Nanobody substitutions against a Rickettsia felis integrase DNA-binding domain protein

A lysine on one strand of the target stood out in the modelled site, its charged tip paired with acidic residues of the nanobody while hydrophobic side chains rested against it. The target was an integrase DNA-binding domain-containing protein from Rickettsia felis, possibly just one domain of it.

Target sequence: MRKQPLYFNFTKNNLLKIEPPREKRTLYKDTKEKGLVLIVSYGGSKTFYLAQMVKDEYKRIKLGRFPDLPVEEARLMSTPVEK

Starting nanobody (VHH) sequence: QVQLAETGGGLVQPGGARTLSCAASESDFKINIMGWYRQAPGKPRELVAEIFIYGSTDYGDSLKGRFTISRDNAANTVNLQMNNLAPEDTALYYCNAIEVLRRRVRNYWGQGTQVTVSS

Co-folded model of the target and the binder:
Amino acid sequence: MRKQPLYFNFTKNNLLKIEPPREKRTLYKDTKEKGLVLIVSYGGSKTFYLAQMVKDEYKRIKLGRFPDLPVEEARLMSTPVEK
Amino acid sequence: QVQLAETGGGLVQPGGARTLSCAASESDFKINIMGWYRQAPGKPRELVAEIFIYGSTDYGDSLKGRFTISRDNAANTVNLQMNNLAPEDTALYYCNAIEVLRRRVRNYWGQGTQVTVSS
């Protein structure tokens, strides 16, 4: 069984390599963008979420499906507003 | 502010078909997710279908192939084609739209449109 680190740089190639989990869905975190996570289901679907604390509650908001939603766009959706 | 205008509800015979439509007003941001939820009396609201901006879809577990969601991004509309309707599909159907940009999340709901399936 191959281990995938739970916290790594989200690149298209790295995300394509992730295989469906065998027991329970797996949550991965991007090293480049705080709050960007990927959840991989038993069926192999890979869905980006924005994870953030709002008033002491941890919340995850669906952003879109990999690879249809590109990593770069998912990161933009997760980056705080500064401009 | 995004406002959602739902159409297409009404009375339908068992085995019949119906298309629900929802139009979103103009938005400062792209609408990342549009979809439909439903709520029958005495039951919790449940996902019927959702469609992401680039066309990926998710469907509720109990709907197995009878419903098809589609969207027109240029018109900011989402449609739900419902086929082979049964009495258990009777519910108030709500349009939902979600904008996410730069960590800002805005979640919009329509007022709901009733679909009633009766013999």

Nothing was measured at the bench: every structure and every outcome came from computation. Residues were numbered sequentially along each chain, not by an antibody scheme.

The lysine was K62. In the starting model, the binder's CDR2 loop covered the target strand from K62 to R65 and reached D68, L69 and E73 beyond it. CDR3 lay mainly along the target's L76 to V81, where a helix gave way to a loop. The starting design served as the first lead.

Variant 1. D to W at position 58 replaced a CDR2 aspartate that formed salt bridges with target K62 and R65. The modelled interaction got weaker, and the starting design remained the current lead. The model could not place this variant reliably, so no new contacts could be read. The likely cost was the loss of a negative charge beside basic residues, perhaps compounded by the bulk of the indole ring.

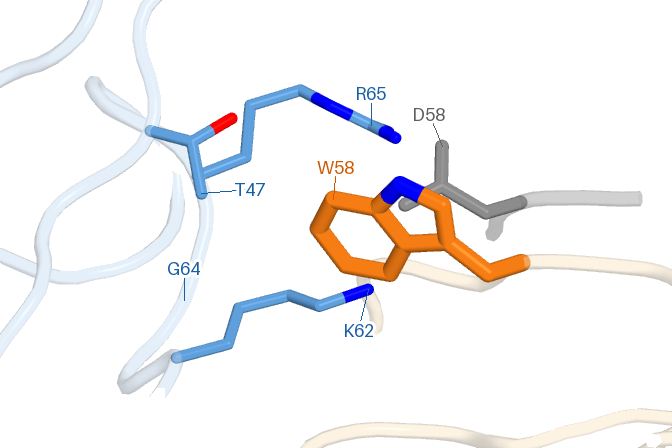
D to W at binder position 58, with the old side chain in gray, the new one in orange, and target T47, K62, G64 and R65 in blue. Throughout, dashed lines are the polar contacts of just the one model drawn; the text counts only contacts that most of the models share.

Variant 2. R to S at position 103 shortened a CDR3 residue that lay against target L50, S78, T79 and P80 and hydrogen-bonded to Q52 and the backbones of K34 and M77. By the model, this variant was more likely to bind, and it became the current lead. Serine kept the main-chain bond to M77 and the contact with P80, and its backbone bonded to Q52. Next door, binder R102 gained a main-chain bond to target L76. A small residue may have let the loop settle against the helix end without having to accommodate a long, charged side chain.

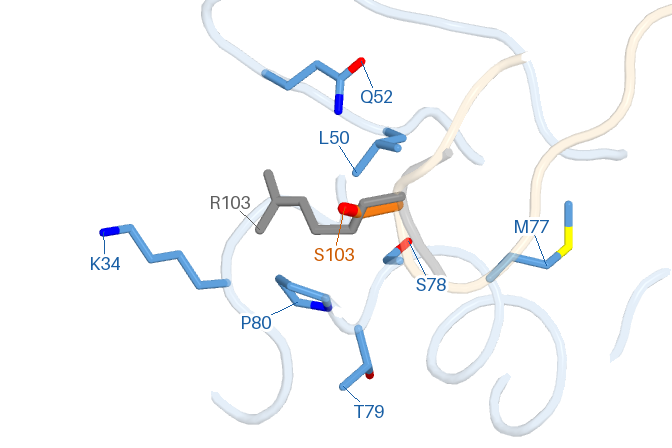
R to S at binder position 103, among target K34, L50, Q52 and M77 to P80.

Variant 3. F to Y at position 52 added a hydroxyl to a CDR2 ring that rested on target K62, L63 and G64. The modelled interaction became much weaker, and the substitution was dropped. No dependable pose emerged. Plausibly, the ring sat so close to the strand that a hydroxyl found neither room nor a hydrogen-bond partner.

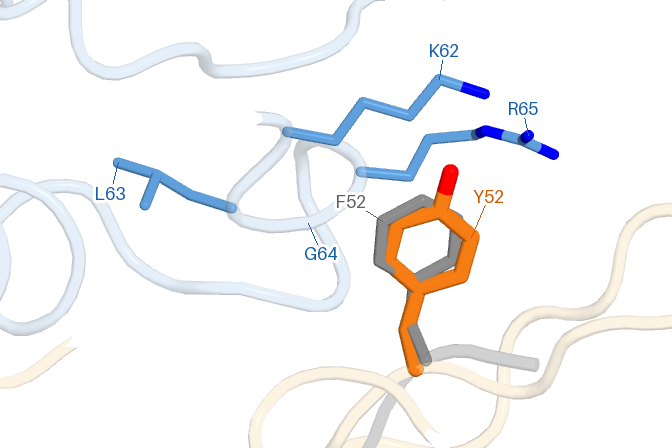
F to Y at binder position 52, beside target K62, L63, G64 and R65.

Variant 4. D to W at position 58 was made on the lead carrying S103, again removing the aspartate paired with target K62 and R65. This variant was far less likely to bind, by the model, and the current lead stood. Its placement was uncertain, but the change in CDR3 evidently did not make up for disturbing the charge pairing in CDR2.

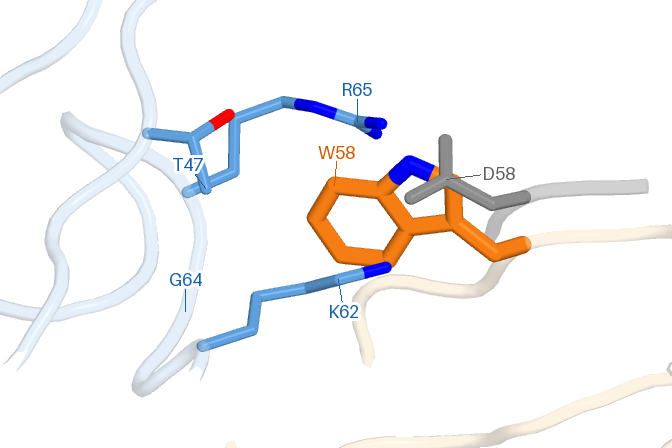
D to W at binder position 58, with target T47, K62, G64 and R65.

Variant 5. S to I at position 56 altered a CDR2 serine that touched target R65 and hydrogen-bonded to D68. The result was a much weaker modelled interaction, so serine stayed. The model settled on no trustworthy arrangement of the complex. Isoleucine could not replace the hydroxyl's bond to D68, and its branched, nonpolar side chain probably suited this charged spot poorly.

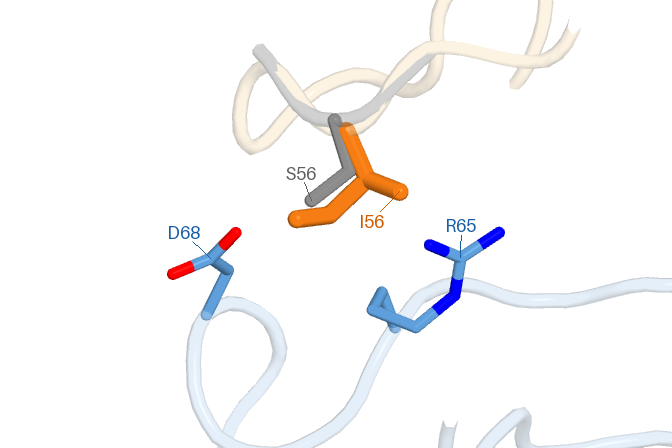
S to I at binder position 56, laid onto the earlier design's pose beside target R65 and D68.

Variant 6. S to Q at position 103 lengthened the CDR3 residue that touched target P80 and used its backbone to bond with Q52 and M77. The modelled interaction weakened, and S103 was retained. Glutamine preserved those contacts, added packing against target L50, S78 and T79, and hydrogen-bonded to the S78 backbone. The contacts therefore did not explain the result. Since arginine had also touched more and fared worse than serine, fitting a long, flexible side chain here may have cost more than it returned.

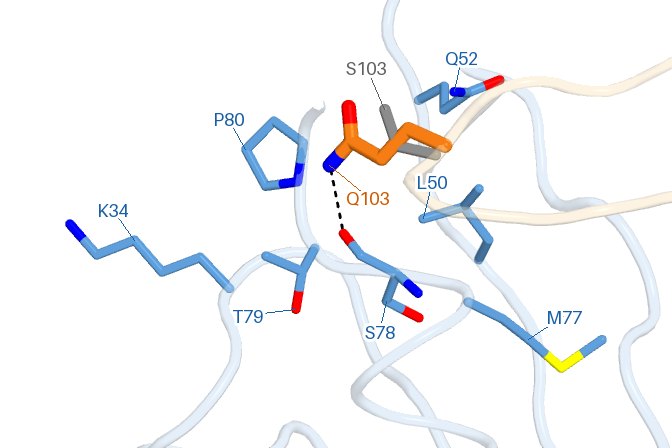
S to Q at binder position 103, among target K34, L50, Q52 and M77 to P80.

Variant 7. D to N at position 58 was combined with S to R at position 103. The aspartate had paired with target K62 and R65, while the serine had met Q52, M77 and P80. Binding became far less likely, by the model, and neither substitution was kept. There was no reliable pose to inspect. Restoring arginine undid the change from variant 2, and the size of the drop suggested that neutralizing position 58 also hurt, although the share of each remained uncertain.

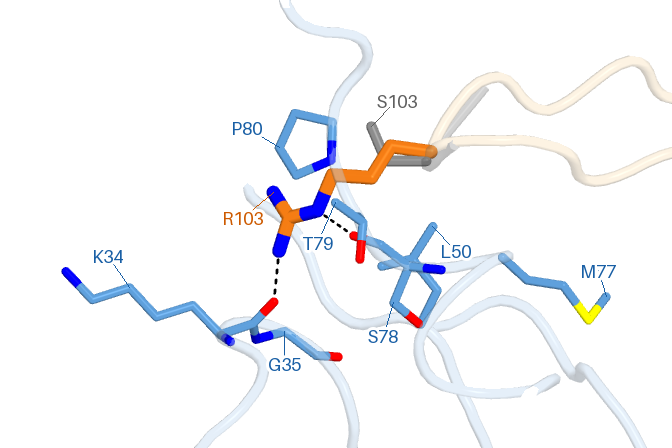
S to R at binder position 103, with target K34, G35, L50 and M77 to P80.

Variant 8. Y to R at position 54 exchanged a CDR2 tyrosine that lay against target D68, L69 and E73 and hydrogen-bonded to E73. The interaction came out weaker in the model, leaving the current lead in place. Arginine formed a salt bridge with E73, bonded to the D68 backbone and touched D68 and P70, but it no longer met L69. Elsewhere, binder K30 lost a salt bridge to target E73, and binder R102 lost its main-chain bond to L76. The new charge pair may simply have displaced an existing one while sacrificing the ring's packing.

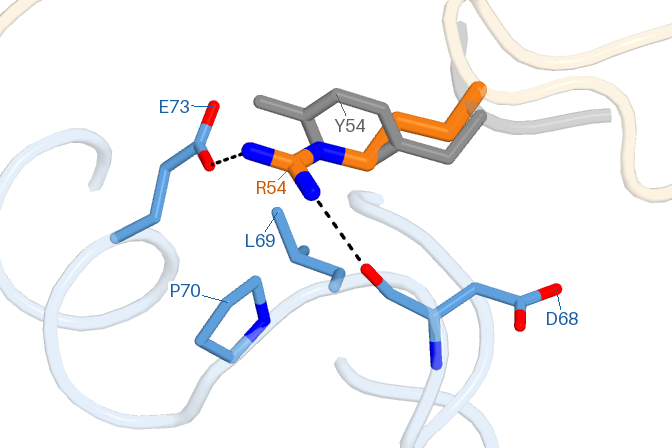
Y to R at binder position 54, facing target D68, L69, P70 and E73.

Variant 9. F to M at position 52 put a flexible side chain in place of the ring lying on target K62, L63 and G64. The modelled interaction got stronger, and this variant, carrying M52 and S103, became the current lead. Methionine lay along K62, G64 and R65. Binder E50 now nestled against target K62 as well as pairing with its charge, although binder R102 gave up its main-chain bond to L76. A slim, nonpolar chain probably followed the strand's surface better than a rigid ring.

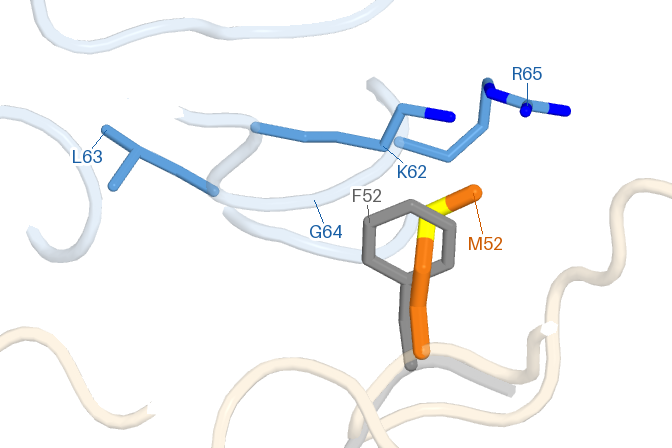
F to M at binder position 52, beside target K62, L63, G64 and R65.

Variant 10. R to S at position 102 trimmed a CDR3 arginine that stretched across target L76, T79, P80 and V81, bonded to the T79 and P80 backbones, and shared a main-chain bond with M77. The model made this variant less likely to bind, and it was set aside. Serine held only the M77 bond and the V81 contact. Unlike its neighbour at 103, this position seemed to need a side chain long enough to reach along the target loop.

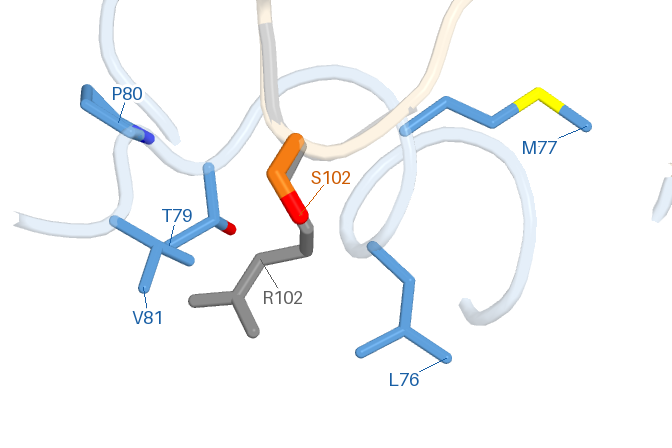
R to S at binder position 102, with target L76, M77, T79, P80 and V81.

Variant 11. E to D at position 50 came together with L to Y at position 101. The CDR2 glutamate had leaned on target K62 and formed a salt bridge with it, whereas the CDR3 leucine only grazed target M77. Together they strengthened the modelled interaction, and both joined M52 and S103 in the current lead. Aspartate kept the salt bridge without the packing, and tyrosine brushed M77 and V81. These small differences offered no clear explanation, and neither substitution was tested alone.

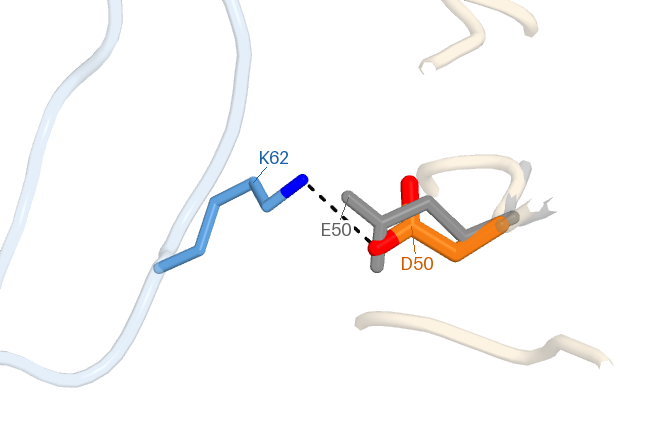
E to D at binder position 50, next to target K62.

Variant 12. R to F at position 102 placed an aromatic ring where arginine had covered target L76, T79, P80 and V81 and bonded to the backbones of M77, T79 and P80. A weaker modelled interaction followed, so R102 stayed. Phenylalanine still touched L76, T79 and V81 but made none of those hydrogen bonds, and binder S103 shifted its contact from target P80 to S78. Taken with the serine result, this suggested that the position needed hydrogen-bond donors as well as reach.

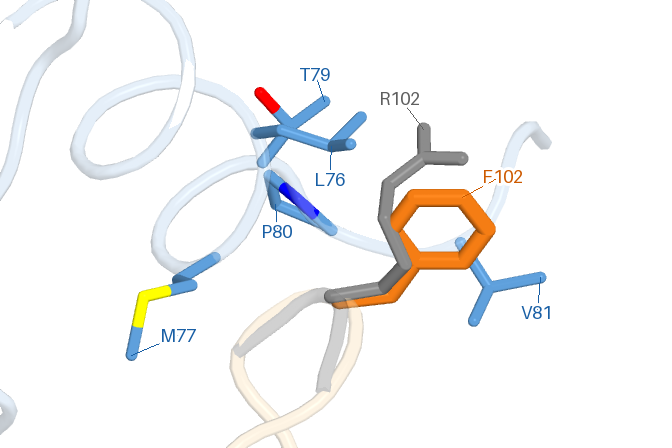
R to F at binder position 102, with target L76, M77, T79, P80 and V81.

Variant 13. D to W at position 58 removed the salt-bridge partner of target K62 and R65, this time with D50 and M52 nearby on the binder. The modelled interaction was much weaker, and the current lead was unchanged. The binder could not be positioned with confidence. Tryptophan had now fared worse in three backgrounds, which pointed to a local mismatch of charge or size.

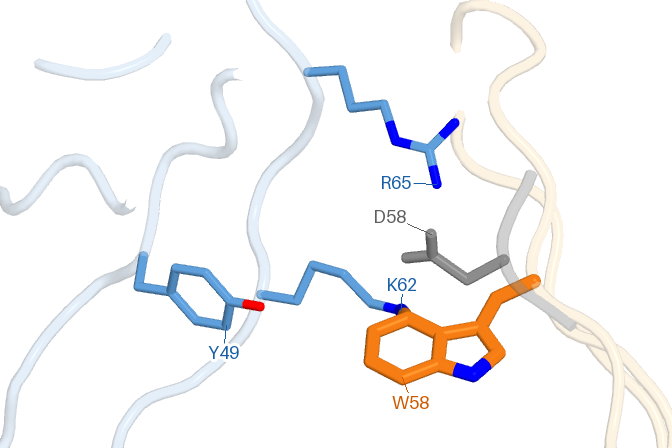
D to W at binder position 58, with target Y49, K62 and R65.

Variant 14. M to Y at position 52 returned a ring to the place where methionine lay along target K62, G64 and R65. By the model, the variant was much less likely to bind, and methionine was kept. No credible pose was available. Tyrosine had now fallen well short of both phenylalanine and methionine, consistent with a snug surface that had no place for a rigid ring with a polar tip.

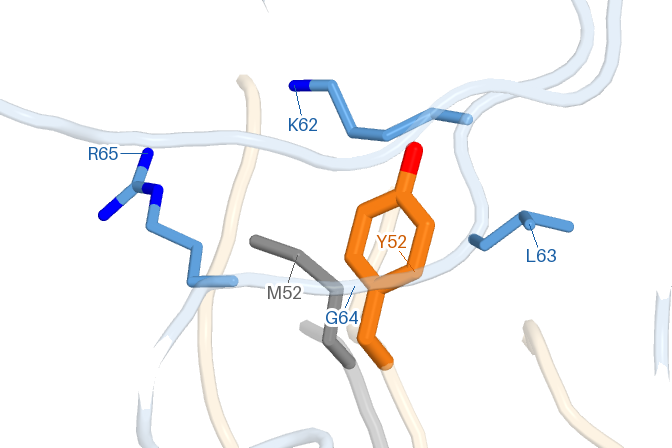
M to Y at binder position 52, beside target K62, L63, G64 and R65.

Variant 15. M to Y at position 52 was paired with S to R at position 103. Methionine had contacted target K62, G64 and R65, and serine had contacted target Q52, M77 and P80. The modelled interaction weakened sharply, and both substitutions were discarded. The geometry was too uncertain to interpret. Each incoming residue had been the poorer choice in a single comparison, so both may have contributed.

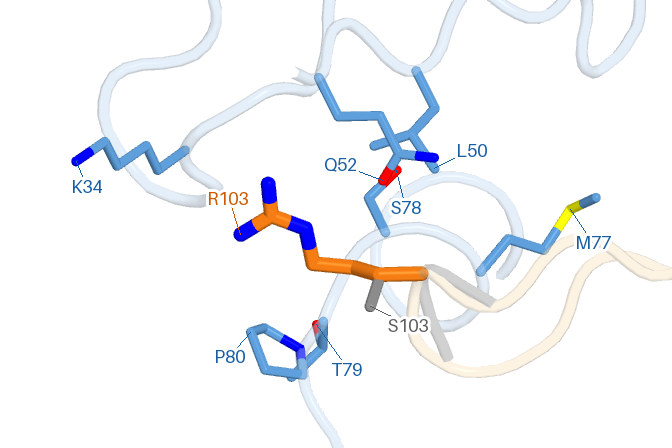
S to R at binder position 103, among target K34, L50, Q52 and M77 to P80.

Variant 16. M to Y at position 52 and D to W at position 58 changed the methionine resting on target K62, G64 and R65 and the aspartate paired with K62 and R65. The combination was far less likely to bind, by the model, and the current lead held. The prediction gave no firm placement. Each substitution had been unfavorable alone, and together they probably crowded the strand while depriving it of an acidic partner.

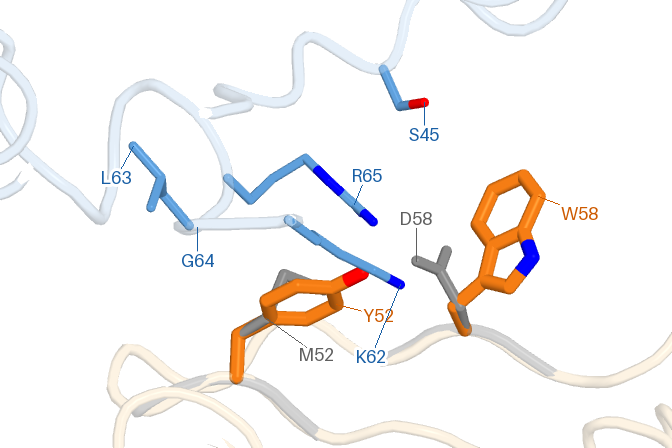
M to Y at binder position 52 and D to W at position 58, laid onto the earlier design's pose with target S45 and K62 to R65.

The best design overall was variant 11, which carried E to D at position 50, F to M at position 52, L to Y at position 101 and R to S at position 103. Its modelled interaction was much stronger than that of the starting design, and its interface was predicted with moderate confidence.

Final nanobody sequence: QVQLAETGGGLVQPGGARTLSCAASESDFKINIMGWYRQAPGKPRELVADIMIYGSTDYGDSLKGRFTISRDNAANTVNLQMNNLAPEDTALYYCNAIEVYRSRVRNYWGQGTQVTVSS

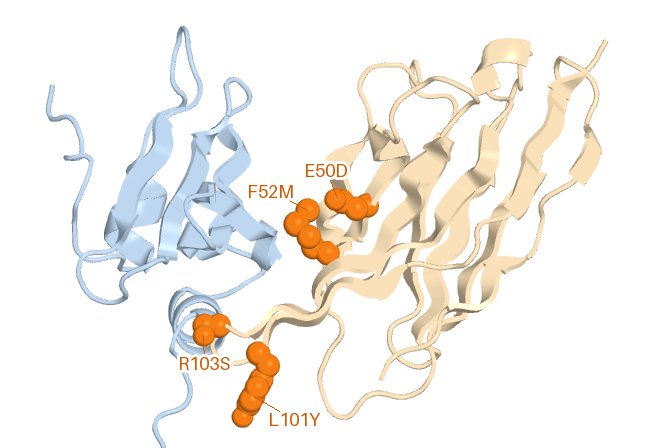
The whole final complex, with the target in pale blue, the binder in pale orange, and the side chains that differ from the start as orange spheres.

Against the target's basic strand, the predictions favored acidic residues and compact nonpolar packing from CDR2. Binder D58 paired with target K62 and R65, binder D50 paired with K62, and a flexible methionine at position 52 followed the strand. Beside them, the small hydroxyl-bearing S56 and the aromatic Y54 supplied hydrogen bonds to target D68 and E73. D50 and Y101 were favored only as a pair, with their separate effects unknown.

At the target's helix end and loop, the predictions favored a long hydrogen-bond donor, arginine, at binder position 102 and a small residue, serine, at 103, both with main-chain bonds to target M77. Binder N32, I33, V100 and V105 added packing but were never varied. The choices to avoid, by the model, were tryptophan and probably any loss of charge at 58, tyrosine at 52, arginine at 54, isoleucine at 56, a short or purely hydrophobic residue at 102, and a long side chain at 103, even one that touched more of the target.